Engineer: The target is a transcriptional regulator from Betaproteobacteria, possibly just one domain of it: MSQSSESVVTASTSTFEKTLLVVLGEASLEKPLLKLAKLMGALGYTVHDVRGGGSWGTRDALWEADRSIELKFICAPDVAHSMANAIIANYAEHFALSLYLSPVEVLRGHKF

The starting binder is a nanobody of 122 residues: QVQLQESGGGLVQAGGSLRLSCAASGSFFVVLDMGWYRQAPGKEREFVATISYGGSTNYADSVKGRFTISRDNAKNTVYLQMNSLKPEDTAVYYCAVETFNILTAEVEYPYWGQGTQVTVSS

Folding the sequences together gives this model.
């Protein structure tokens, strides 16, 4: 029963390979980065308020009324890499931010 | 502000080929869409080809199958490979780019190059 159910579920549940781009940075970057991402082909996003720290210290913006955010984009690998490169090339020298990319599997490929 | 440098024009025999290049330079912008337009003497400037940041292309009917637009995003450069040239292709070819200004968060519609002459002799 479970083997048959797993086979049917697996056969009817397709996954698609996409790339997750995560941008951690100053809250002031939300509007310009979301606008840039839309123009470069991102179909959707999520935004979270976050706190964090690291080997270079705690990001004081979170703890002194200034906010940090996490932006997430799931898109085709080439779109995600192009966005990451554009953000690094144009923002990283002027603003505090960090980015990473991760492969992901999604269940509704056309939505990403 | 954005500066455009076009190259690759010249004189060529009908049936020949040329490759145009246009490089965008400057600070504080992302190049979005890029394209080529042309203007023959006494005529209005007309669309030739565009390419989006993601590589989607669009061509005027008069050049489909003969011209190929491409881009190198690392160099902010757009190319137009022109094959099977005809005397009707004689024109000044202009590069046009749409940019996103990273400081103002505004799209800045098109910057134009100075143009490069293409002359196709019979």
């Amino acid at each position: 029963m479970s083997q048959s159910s797993e086979s049917v579920v697996t056969a009817s549940t397709s996954t698609f390979e996409k790339t997750l781009l995560v941008v951690l940075g100053e809250a002031s970057l939300e509007k310009p980065l979301l606008k840039l991402a839309k123009l470069m082909g991102a179909l959707g996003y999520t935004v979270h308020d976050v706190r964090g720290g690291g080997s270079w210290g705690t990001r004081d913006a979170l703890w002194e009324a200034d906010r940090s955010i996490e932006l997430k984009f799931i898109c085709a690998p080439d779109v995600a890499h192009s966005m990451a490169n554009a953000i690094i090339a144009n923002y990283a020298e002027h603003f505090a931010l960090s980015l990473y990319l991760s492969p992901v599997e999604v269940l509704r490929g056309h939505k990403f | 502000q954005v500066q455009l440098q076009e190259s690759g024009g010249g004189l060529v025999q009908a049936g020949g080929s040329l490759r145009l290049s246009c490089a965008a330079s400057g600070s504080f912008f992302v190049v979005l869409d890029m394209g080529w337009y042309r203007q023959a003497p006494g005529k209005e400037r007309e669309f030739v080809a565009t390419i989006s940041y993601g590589g989607s292309t669009n061509y005027a009917d008069s050049v489909k199958g003969r011209f190929t637009i491409s881009r190198d995003n690392a160099k902010n450069t757009v190319y137009l490979q022109m094959n099977s040239l005809k005397p009707e292709d004689t024109a000044v070819y202009y590069c046009a780019v749409e940019t996103f200004n990273i400081l103002t968060a505004e799209v800045e519609y098109p910057y134009w190059g100075q143009g490069t002459q293409v002359t196709v002799s019979s």

How does it sit on the target?

Analyst: It has no pose that can be trusted. Every structure and outcome here is a computed prediction, untested by experiment. Residues are numbered sequentially along each chain, without an antibody numbering scheme. Each round makes one substitution in the template, meaning the best design so far.

Engineer: Is predicted binding enhanced by L32Q, in the binder's CDR1?

Analyst: No, it is diminished. Glutamine puts a polar amide where leucine offers a hydrophobic surface. Neither version settles on the target, so no particular contact can be blamed. The template keeps L32.

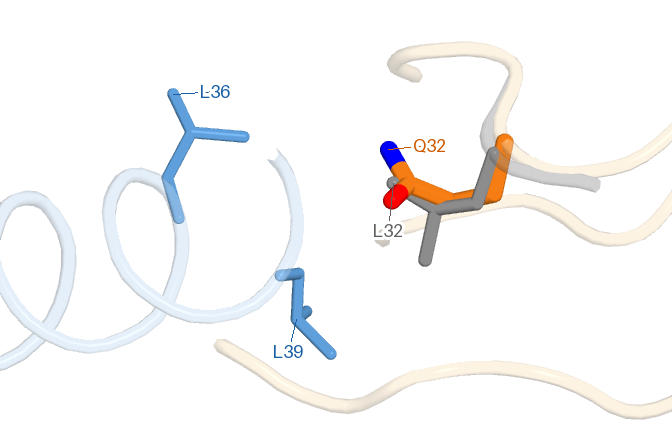
L32Q near target L36 and L39, with the old side chain gray, the new one orange and target residues blue, as in all the close-ups. Throughout, dashed lines are the polar contacts of just the one model drawn; a bond that most other predictions lack is treated as absent in the text.

Engineer: Where does L32F land relative to the template?

Analyst: Below it in the predictions, again without a reliable pose. Phenylalanine is hydrophobic but larger and flatter than leucine. With both replacements losing, I infer that size and shape may matter here as well as hydrophobicity.

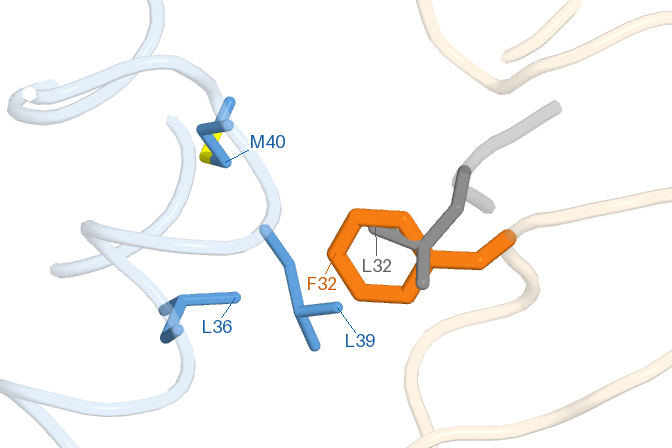
L32F with target L36, L39 and M40.

Engineer: Does V107I, in CDR3, weaken or strengthen predicted binding?

Analyst: It weakens it. Isoleucine adds one carbon while keeping valine's branch near the backbone. The binder's placement is uncertain before and after, which leaves the loss unexplained. V107 stays.

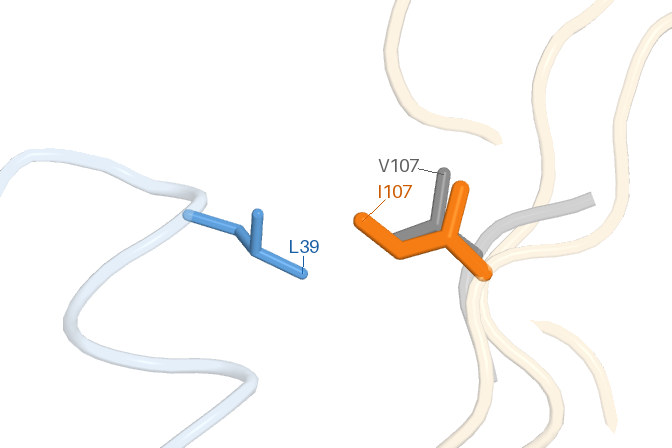
V107I beside target L39.

Engineer: In the model, does F28G in CDR1 tighten or loosen the complex?

Analyst: It tightens it, and the variant becomes the template. The binder now adopts a credible pose, although G28 itself makes no lasting contact with the target. The benefit therefore looks indirect: removing the ring may clear an obstruction, or glycine may let the loop bend more freely.

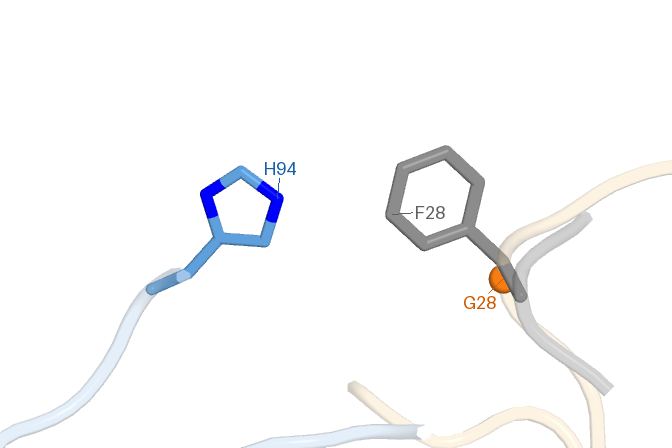
F28G near target H94.

Engineer: Is predicted binding enhanced by T104W, in CDR3?

Analyst: No, it is greatly diminished. T104 has no consistent contact with the target, yet with tryptophan there the binder loses its reliable pose. The large indole may disturb the shape of CDR3, though the contacts cannot show that. The template keeps T104.

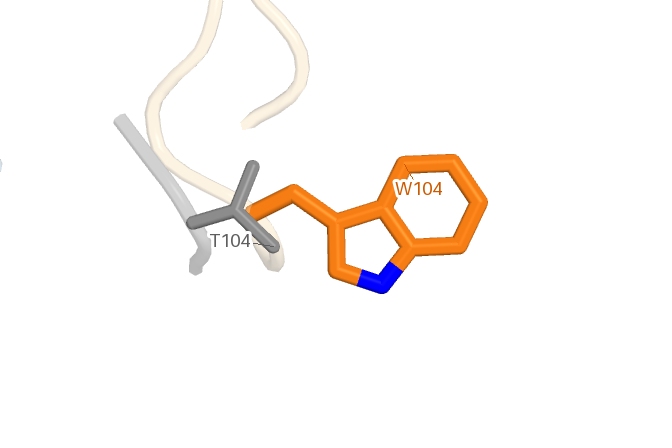
T104W, with no target residue close enough to draw.

Engineer: Where does I102F, also in CDR3, land relative to the template?

Analyst: Above it in the predictions, so it is carried forward. I102 rests against target N90 and Y91, with a backbone hydrogen bond to Y91. F102 preserves all of that and also reaches target L36 and A86. Elsewhere, binder V30 gains contact with target M40, while binder L103 comes away from target F95. The broader ring probably covers this partly hydrophobic, helical surface more fully.

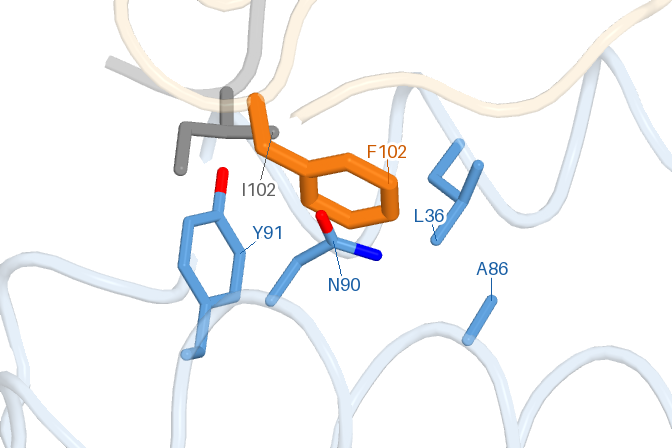
I102F among target L36, A86, N90 and Y91.

Engineer: Does P110G, near the end of CDR3, weaken or strengthen predicted binding?

Analyst: Neither; it holds about steady. Neither residue engages the target consistently. Proline restricts the backbone and glycine frees it, so the similar result suggests that rigidity here matters little. P110 remains.

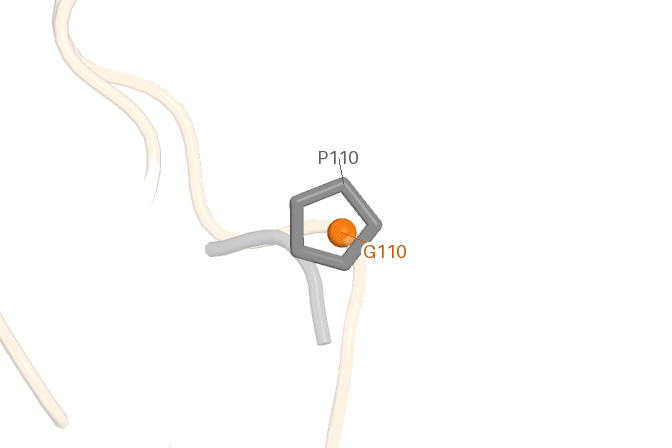
P110G, with no target residue near enough to show.

Engineer: Back in CDR1, does G28N tighten or loosen the modelled complex?

Analyst: It loosens it. In the current template, G28 makes a backbone hydrogen bond to target N90, whereas asparagine only grazes that residue. Glycine has now outperformed both an aromatic and a polar residue, which suggests that the loop fits best with no side chain here. G28 stays.

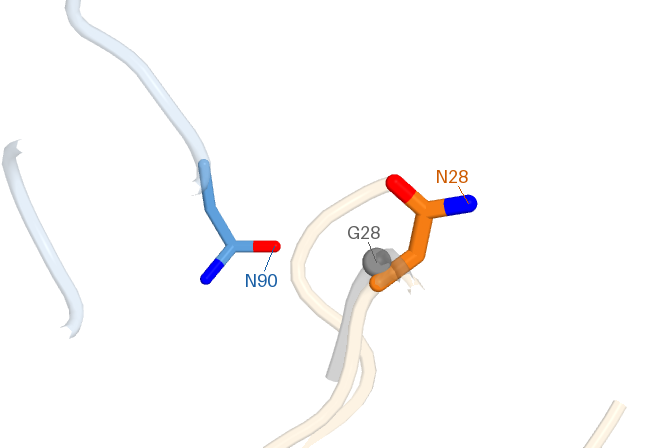
G28N beside target N90.

Engineer: Is predicted binding enhanced by F29L, at the next position in CDR1?

Analyst: Yes, it is enhanced, and L29 joins the template. F29 just brushes target N90, and leucine has no persistent target contact at all. The contacts don't account for the gain, although a smaller side chain might let CDR1 settle more comfortably.

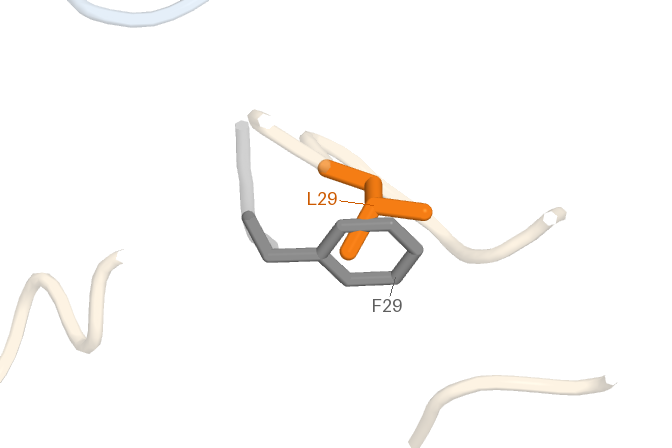
F29L, with the old binder laid onto the new pose and no target residue close enough to draw.

Engineer: Where does V30F, also in CDR1, land relative to the template?

Analyst: Far below it in the predictions. V30 nestles against target L36 and M40. Phenylalanine touches those and reaches target A86 too, but the wider contact doesn't make a better fit. Binder F102 already lies against L36 and A86 in the template, so another ring may crowd that space. V30 is retained.

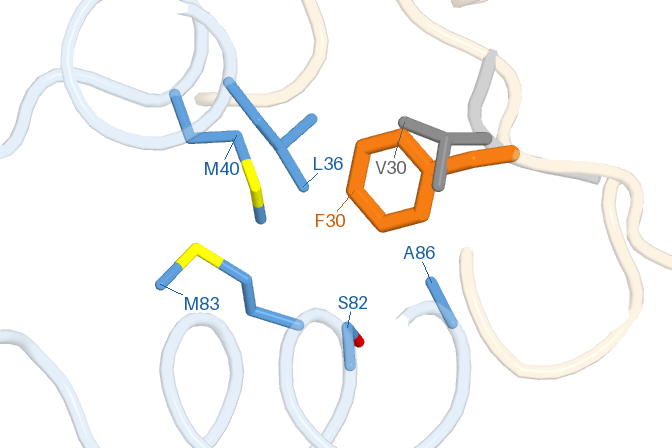
V30F with target L36, M40, S82, M83 and A86.

Engineer: Does V107L, in CDR3, weaken or strengthen predicted binding?

Analyst: Neither; it is about level, and V107 stays. Valine and leucine both lean on target L39, a natural pairing of aliphatic side chains. Isoleucine loses on the earlier template and leucine merely ties on this one, so extra bulk seems to bring no benefit here.

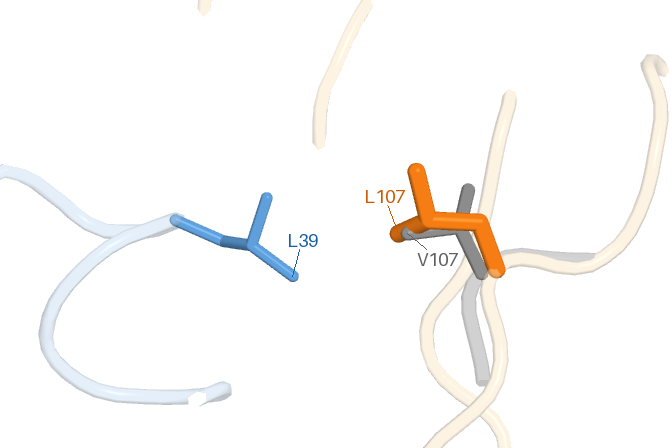
V107L against target L39.

Engineer: In the model, does E106S in CDR3 tighten or loosen the complex?

Analyst: Neither; the modelled complex is about as tight as before. E106 forms a salt bridge with target K35, and serine gives that up without making a stable contact of its own. Surface salt bridges often contribute little because water solvates the separate charges well, which may apply here. The template keeps E106.

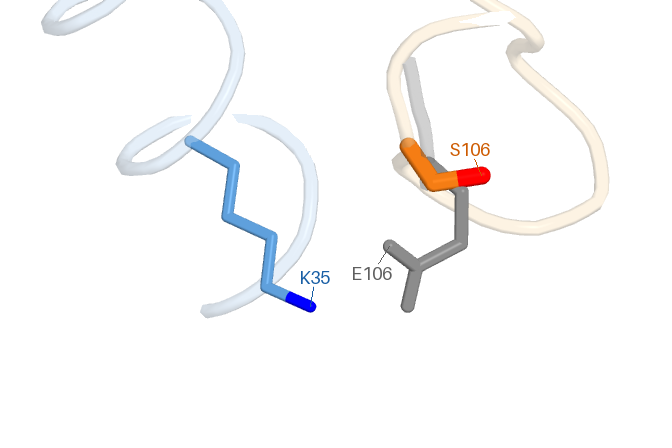
E106S with target K35.

Engineer: Is predicted binding enhanced by G54T, in CDR2?

Analyst: Yes, it is enhanced, and T54 enters the template. G54 has no regular contact with the target. Threonine lightly touches target L39 and M40, on a helix, and G41 in the adjoining loop. Meanwhile binder Y53 loses its hydrogen bond to target S82. The new contacts are faint, so the gain may also come from threonine stiffening CDR2.

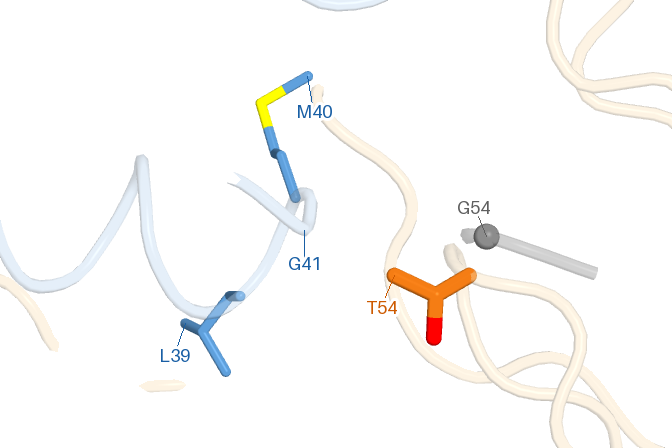
G54T near target L39, M40 and G41.

Engineer: Where does F100I, in CDR3, land relative to the template?

Analyst: Far below it in the predictions. F100 lies across target K35, L36 and L39, and with isoleucine the binder no longer has a dependable pose. A flat ring can cover both the leucines and the hydrocarbon part of a lysine, while the shorter, branched isoleucine probably cannot. F100 looks like an anchor, and it stays.

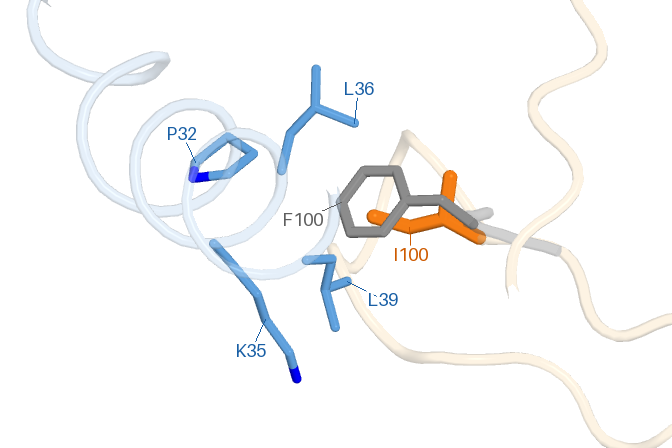
F100I with target P32, K35, L36 and L39.

Engineer: Does L29F, restoring the original CDR1 residue, weaken or strengthen predicted binding?

Analyst: It weakens it, so L29 remains. The ring regains its glancing contact with target N90, which leucine lacks. Leucine is thus preferred both with and without T54 in the binder, though the contacts still don't reveal why.

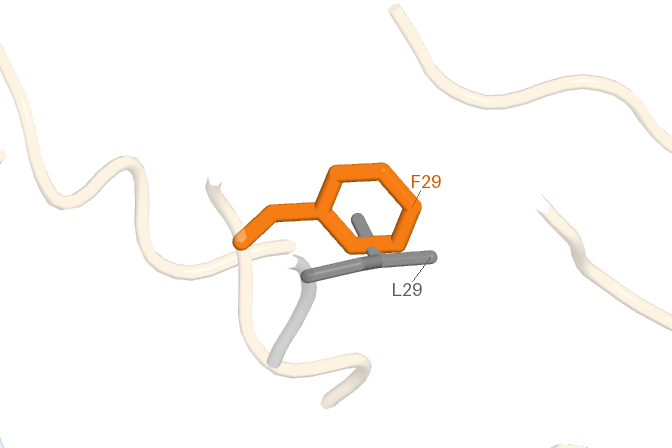
L29F, with the old binder laid onto the new pose and no target residue near enough to show.

Engineer: Does S52T, in CDR2, tighten or loosen the modelled complex?

Analyst: Neither; it is essentially unchanged. Threonine keeps the hydroxyl and adds a methyl group, and neither residue holds a contact with the target. A conservative change that engages nothing plausibly has little effect. S52 stays.

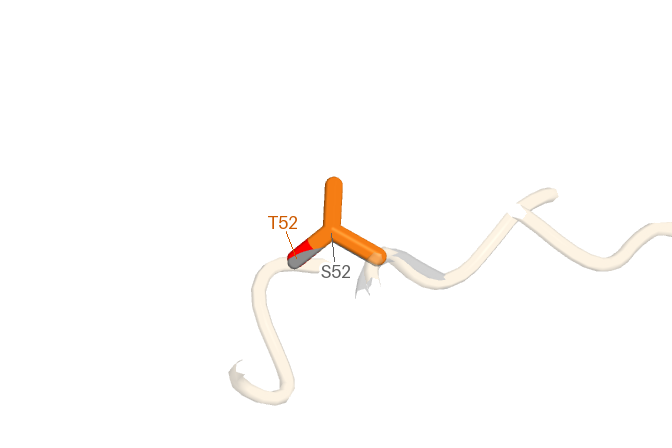
S52T, with no target residue close enough to draw.

Engineer: Is predicted binding enhanced by Y53W, also in CDR2?

Analyst: No, it is diminished. Y53 sits against target M40, and aromatic rings generally pair well with methionine. Tryptophan keeps that contact and extends to target S82. Its larger ring system may fit awkwardly there, but the contacts alone don't explain the loss. The template keeps Y53.

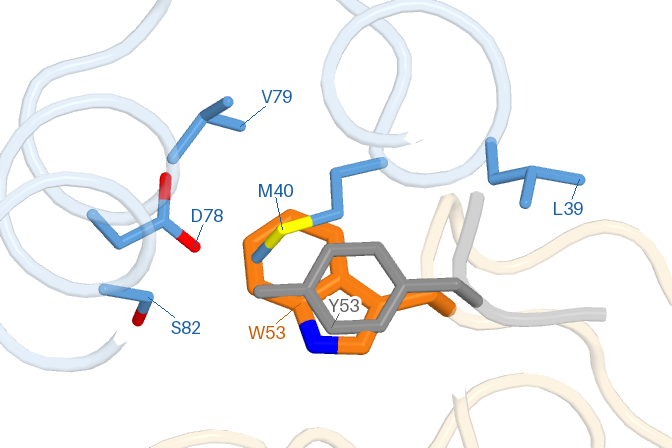
Y53W with target L39, M40, D78, V79 and S82.

Engineer: Which design comes out best overall?

Analyst: The one carrying F28G, F29L, G54T and I102F: QVQLQESGGGLVQAGGSLRLSCAASGSGLVVLDMGWYRQAPGKEREFVATISYTGSTNYADSVKGRFTISRDNAKNTVYLQMNSLKPEDTAVYYCAVETFNFLTAEVEYPYWGQGTQVTVSS

It is predicted to bind far better than the starting design, with moderate confidence in the modelled interface.

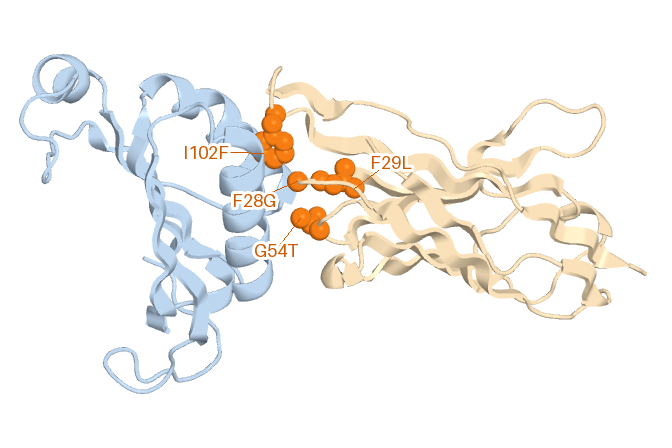
The whole final complex, with the target pale blue, the binder pale orange and the side chains that differ from the start as orange spheres.

Engineer: So what does this target want from a binder?

Analyst: The predictions favor well-fitted hydrophobic side chains over a mostly helical surface, centred on target L36, L39 and M40 and extending to A86, N90 and Y91. In the binder's CDR3, phenylalanine is preferred to isoleucine at both 100 and 102. F100 covers target K35, L36 and L39, while F102 spans target L36, A86, N90 and Y91.

Around those rings, the predictions favor moderate sizes: binder V30 against target L36 and M40, binder L32 and either valine or leucine at 107 against target L39, and binder Y53 against target M40. They also favor glycine at binder position 28, leucine at 29 and threonine at 54, probably in part through loop shape.

Backbone hydrogen bonds link binder G28 to target N90, binder F102 to target Y91, and binder A105 to target K35. A105 also rests on target P32, though that position is never varied. The salt bridge from binder E106 to target K35 appears dispensable, and the substitutions at binder positions 52 and 110 make little difference.

The predictions argue most strongly against isoleucine at binder position 100, phenylalanine at 30 and tryptophan at 104. They also disfavor phenylalanine or asparagine at 28, phenylalanine at 29, tryptophan at 53 and, on the starting design, glutamine or phenylalanine at 32 and isoleucine at 107. Touching more of this target is not enough: the larger rings at 30 and 53 both do so, and both are predicted to bind worse.